The target is a DUF2622 domain-containing protein from Pseudomonas.

Target sequence: MANYMVRVEIFKADSEEYADLHKALEALGLKRTVQGDNGVLRMPPGTYYGASSLGTYELREKVKTIAAPFSYPADPSVFVSESSDWSGWLRLA

Starting binder sequence: SLERFVLIFEALLEDMNPDDANFAAYAWALRRLVKRIRRNFSDEEAEAFYDFMEEQLEQLVREKDSPELRELLEQFKELRAELEAS

Predicted structure:
């Protein structure tokens, strides 16, 4: 089990499609929020954080497969980085 | 293209596992695929693709009968019918 930062870019999506993507990725354990010292904080657009038992390659592939229906005409861009520590200047969620 | 959507659907089928804690993610992805097909193709093309999808989902239920897969198939049918009525 490790923590990951995941950045996903999709193309030609409306607000409903983005909202549904967030729910799909939340079902993978990837949320648009992190727990900060002073409350729950909002990650920048298209940026997710969470724990997974998968390695970076496997998590990348799973996110790509899940996100694909939300992106048109191009496939989504997906970047996965294992996180041992984080620091942010983020808005309260 | 239709080919891209077929590949997406096939990838979803290959990856999904009703025993996986993350199975709900695939249900969200499948729902989005259904809506994208209706949006991007003619009624005739969408209906043909939905027939294909339904047949594949029915086959999956026959091969690995589980409450999760049966529910997914029913949700697919419900969404398909909802989009046709709207």

All structures and binding outcomes described here were computed, not measured.

The first mutant, A11->L/D15->N, changed two residues on the binder's first helix that only grazed target T65. It ranked far worse than the starting design and could not be placed reliably on the target. Leucine may have been too bulky or the lost charge may have mattered, but such faint contacts explained little.

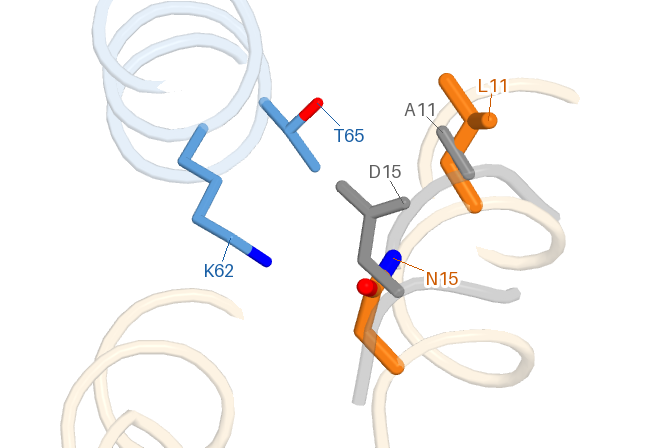
Binder substitutions A11->L/D15->N near target K62 and T65, with old side chains in gray, new ones in orange and target residues in blue. Here and below, any dashes link polar atoms that lie close in one sampled model; the text goes by what most predictions agree on, which may be fewer bonds.

A11->N/A25->M paired another substitution beside target T65 with one on the second helix, where binder A25 lay against target L28 and I66. The calculation strongly disfavored it and found no dependable binding mode. Both alanines had been enlarged, so crowding at either was plausible.

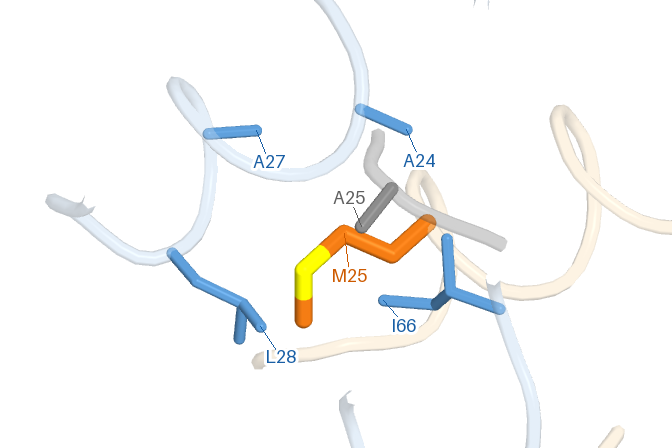
Binder A25->M with target A24, A27, L28 and I66.

In L12->M/R39->K, the original leucine rested on target T65, and the arginine formed salt bridges with target D14 and E17. This mutant was predicted to bind more weakly. Methionine shifted to target P69, while lysine barely reached E17. The shorter lysine probably could not span the acidic patch, though methionine may have shared the blame.

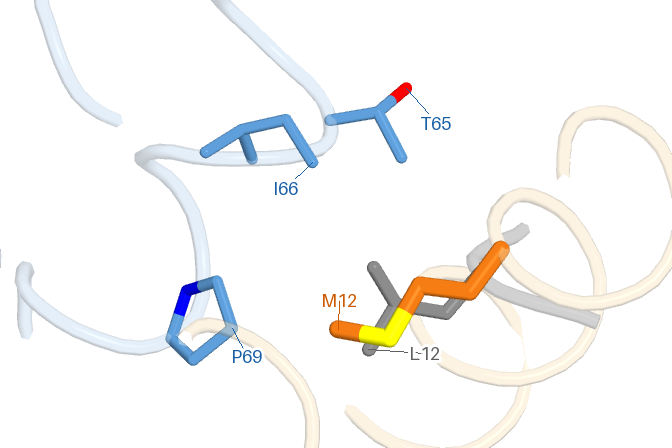
Binder L12->M with target T65, I66 and P69.

N22->M/Y26->L replaced a loop asparagine touching target L28 and a tyrosine that hydrogen-bonded to target K62 and leaned on I66. It scored far below the parent sequence. Methionine settled against K62 and I66, leucine only brushed T65 and I66, and binder A25 lost L28. Thinner coverage of this largely hydrophobic patch was a likely cause.

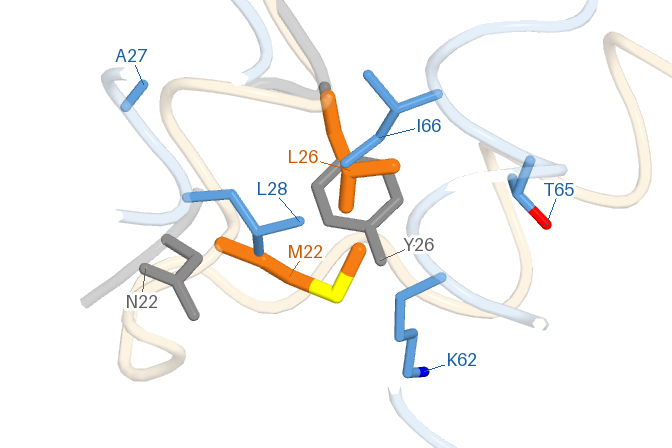
Binder N22->M/Y26->L with target A27, L28, K62, T65 and I66.

L12->M/R32->Y again changed the leucine on target T65, along with an arginine that lay across target E17, P69 and F70 and paired with the charges of E17 and D20. The mutant ranked worse. Tyrosine kept the packing and hydrogen-bonded to E17, but the salt bridges were gone, as was binder Y26's bond to target K62. Methionine again moved to P69, so the cost could not be assigned to tyrosine alone.

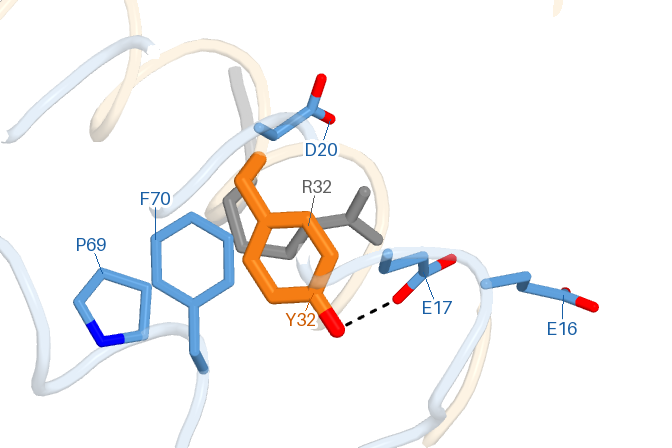
Binder R32->Y with target E16, E17, D20, P69 and F70.

F5->Y/A25->V altered the binder's ring against target Y72 and its alanine against target L28 and I66. The pair was predicted to be highly damaging, and no credible complex emerged. Branched valine may have been too wide for the site, although the added hydroxyl at position 5 could also have interfered.

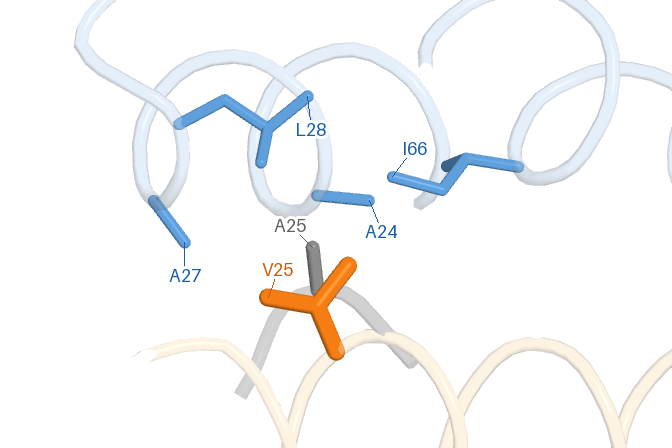
Binder A25->V with target A24, A27, L28 and I66.

In R4->K/Y26->S, the arginine had hydrogen-bonded to the backbone of target A68, S71, P73 and A74 and formed a salt bridge with D75, while the tyrosine had engaged target K62 and I66. The calculation disfavored this mutant. Lysine retained only P73 and D75, and serine scarcely touched I66. Lysine lacks arginine's broad array of hydrogen-bond donors and serine has little surface to bury, so both probably contributed.

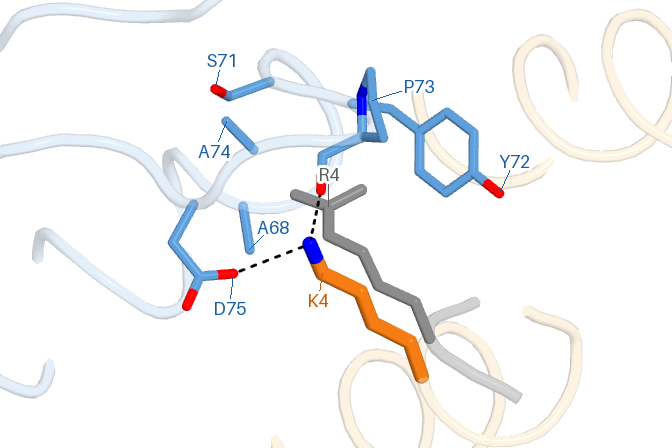
Binder R4->K with target A68, S71, Y72, P73, A74 and D75.

I8->R/A24->E replaced an isoleucine sitting on target A68 and P69 and a binder alanine that skimmed target A27. Predicted to bind more tightly, it became the parent sequence. Binder R8 still packed on A68, but also hydrogen-bonded to the backbone of A68 and S71 and formed a salt bridge with D75. Binder R4 gave up its bonds to A68, S71 and A74 and lay against Y72, which binder S1 now hydrogen-bonded through its backbone. Sharing the target's carbonyls and D75 between two arginines seemed the likely benefit, though binder E24 also packed more fully on A27.

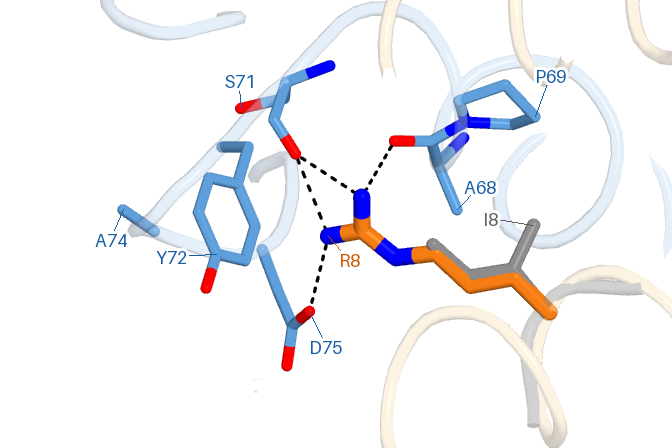
Binder I8->R with target A68, P69, S71, Y72, A74 and D75.

W28->P/R39->E changed a tryptophan covering target D20, K23 and A24 and an arginine paired with target E17. It ranked far worse than the new parent sequence. Proline touched only A24, and glutamate made no lasting contact. Proline tends to disrupt a helix, and glutamate would be repelled by the acidic patch, so either could have been responsible.

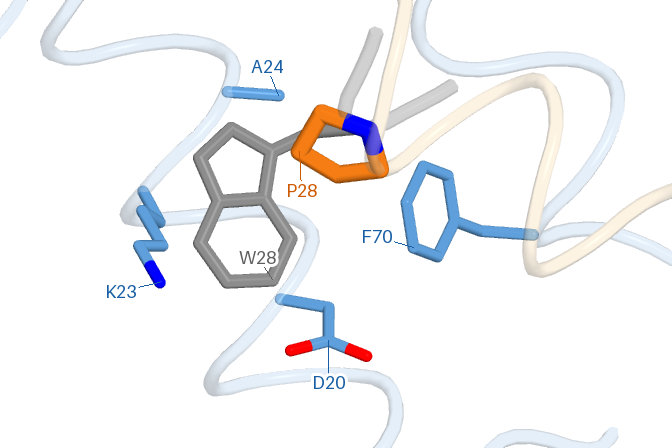
Binder W28->P with target D20, K23, A24 and F70.

R32->L/N40->W substituted the arginine spanning target E17, D20, P69 and F70 and an asparagine resting on target Y72. The result scored far below the parent sequence, with no reliable placement. Leucine could offer E17 no polar partner, and tryptophan may have been too large beside Y72.

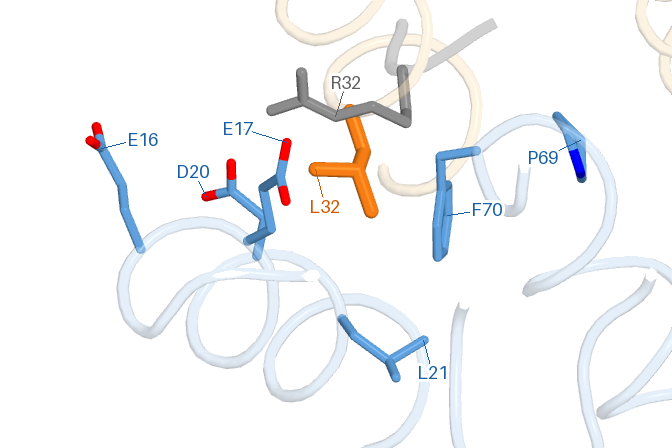
Binder R32->L with target E16, E17, D20, L21, P69 and F70.

In A29->I/R39->F, the alanine had sat against target I66 and the arginine had paired with target E17. This mutant was strongly disfavored by the calculation, and its position on the target was uncertain. Isoleucine may have pushed the helices apart, while phenylalanine could not replace the salt bridge.

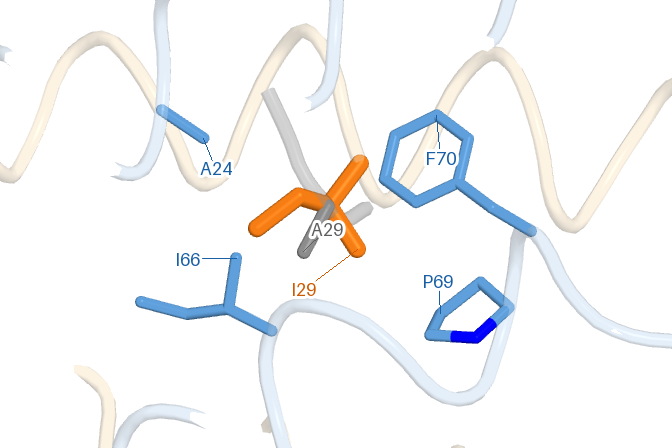
Binder A29->I with target A24, I66, P69 and F70.

L12->I/R32->Q revisited the leucine on target T65 and the arginine bridging to target E17 and D20. The pair was predicted to be advantageous, and both substitutions joined the parent sequence. Glutamine hydrogen-bonded to E17 and stayed on P69 and F70, while binder K35 took over the salt bridge with D20. Isoleucine only lightly touched T65 and P69, and binder Y26 traded its bond to target K62 for packing on T65. A slim polar side chain apparently sufficed at position 32, but the contacts did not show which substitution brought the gain.

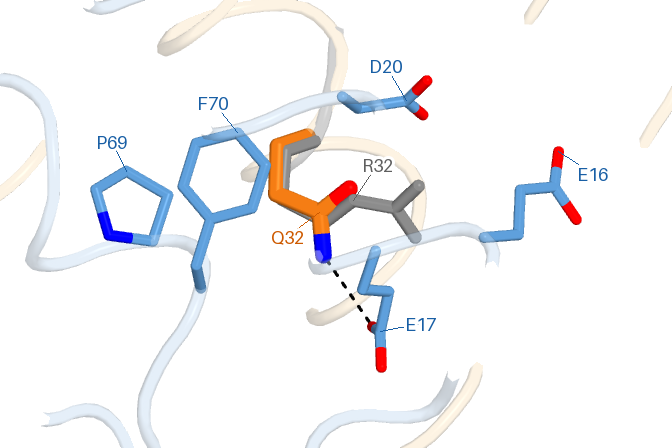
Binder R32->Q with target E16, E17, D20, P69 and F70.

F5->M/W28->F changed the binder's aromatic residues on target Y72 and on target D20, K23 and A24. Binding was predicted to be weaker. Methionine still touched Y72, but binder S1 and R4 lost their contacts with it, and phenylalanine no longer reached D20. Reduced aromatic surface may have outweighed new contacts, including binder R39's salt bridge with target D14.

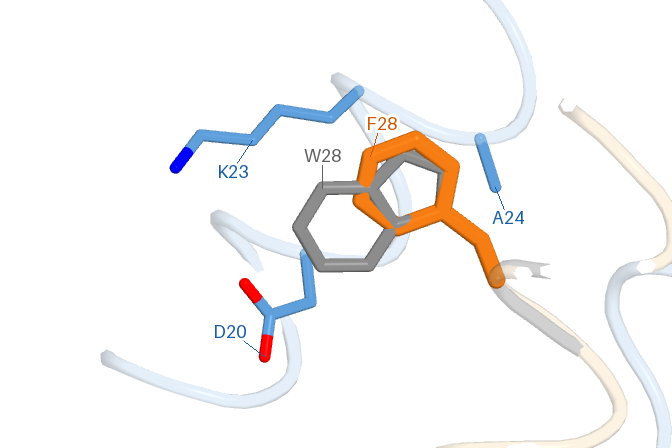
Binder W28->F with target D20, K23 and A24.

A29->L/F41->Y replaced the alanine against target I66 and a loop phenylalanine at the fringe of target Y72. It ranked far worse and yielded no convincing complex. Together with the earlier isoleucine, this suggested little room at position 29, although neither substitution was tested alone.

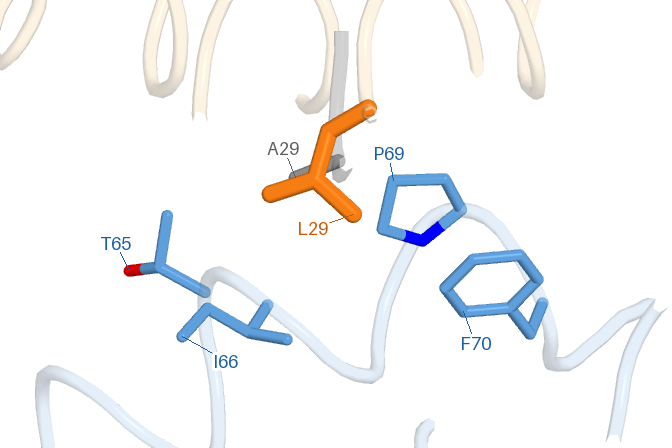
Binder A29->L with target T65, I66, P69 and F70.

In R4->L/D15->I, the arginine had touched target Y72, the P73 backbone and D75, and the aspartate had grazed target K62 and T65. The mutant was predicted to bind much more weakly. Leucine kept only the packing on Y72, and isoleucine rested on T65. Losing arginine's hydrogen bond and salt bridge was the likeliest cause, though a negative charge near K62 may also have been useful.

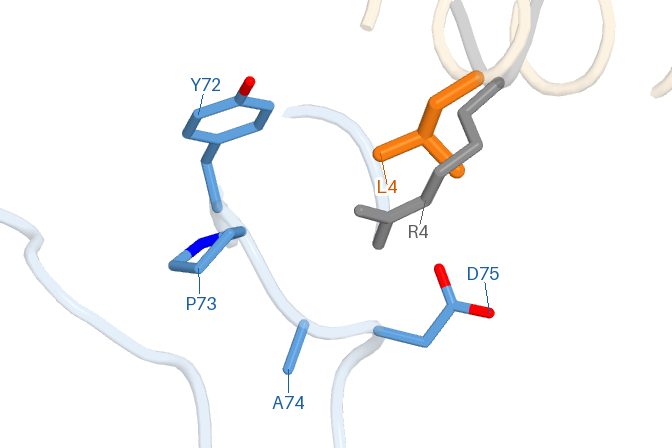
Binder R4->L with target Y72, P73, A74 and D75.

A11->Y/Q32->W changed the alanine near target T65 and the glutamine on target E17, P69 and F70. It scored far below the parent sequence and could not be positioned with confidence. Either large ring might have crowded the interface.

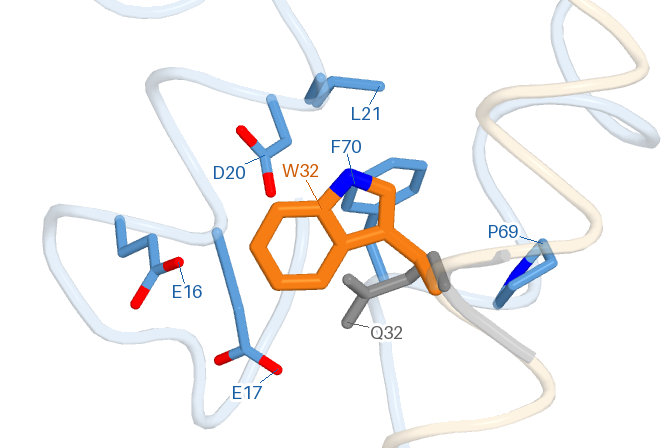
Binder Q32->W, overlaid on the earlier design's pose, with target E16, E17, D20, L21, P69 and F70.

The best design carried I8->R/L12->I/A24->E/R32->Q. It ranked far better than the starting design, and its interface was predicted with confidence.

Final binder sequence: SLERFVLRFEAILEDMNPDDANFEAYAWALRQLVKRIRRNFSDEEAEAFYDFMEEQLEQLVREKDSPELRELLEQFKELRAELEAS

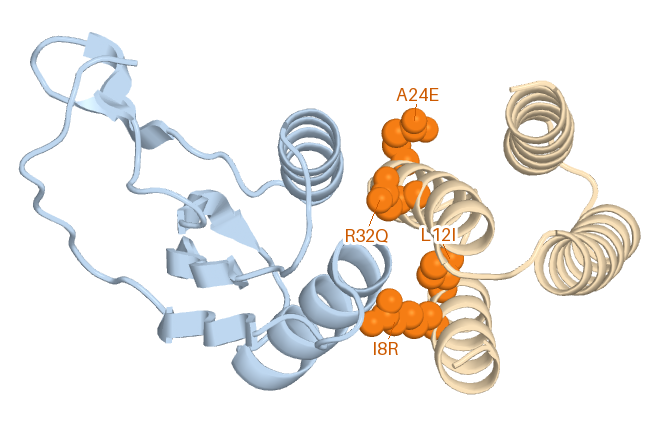
The final complex, with the target in pale blue, the binder in pale orange and side chains that differ from the start as orange spheres.

The predictions favored a binder with polar ends flanking a closely fitted, mostly hydrophobic center, though paired substitutions left each position's role an inference. At one end, arginines at binder positions 4 and 8 served target D75 and the backbone of A68, S71 and P73, with binder F5 and N40 against Y72. At the other, binder K35, R36 and R39 met target D20 and E17, while glutamine at 32 bonded to E17 and, with binder L33, covered P69. Between them, the calculation favored alanines at binder 25 and 29 against target I66, with large aromatics alongside: Y26 on target T65 and I66, and W28 on target D20, K23 and A24.

The changes to avoid, by these predictions, were enlarging binder A11, A25 or A29, shrinking Y26 or W28, replacing R4 or R39, and putting leucine or an aromatic ring at position 32.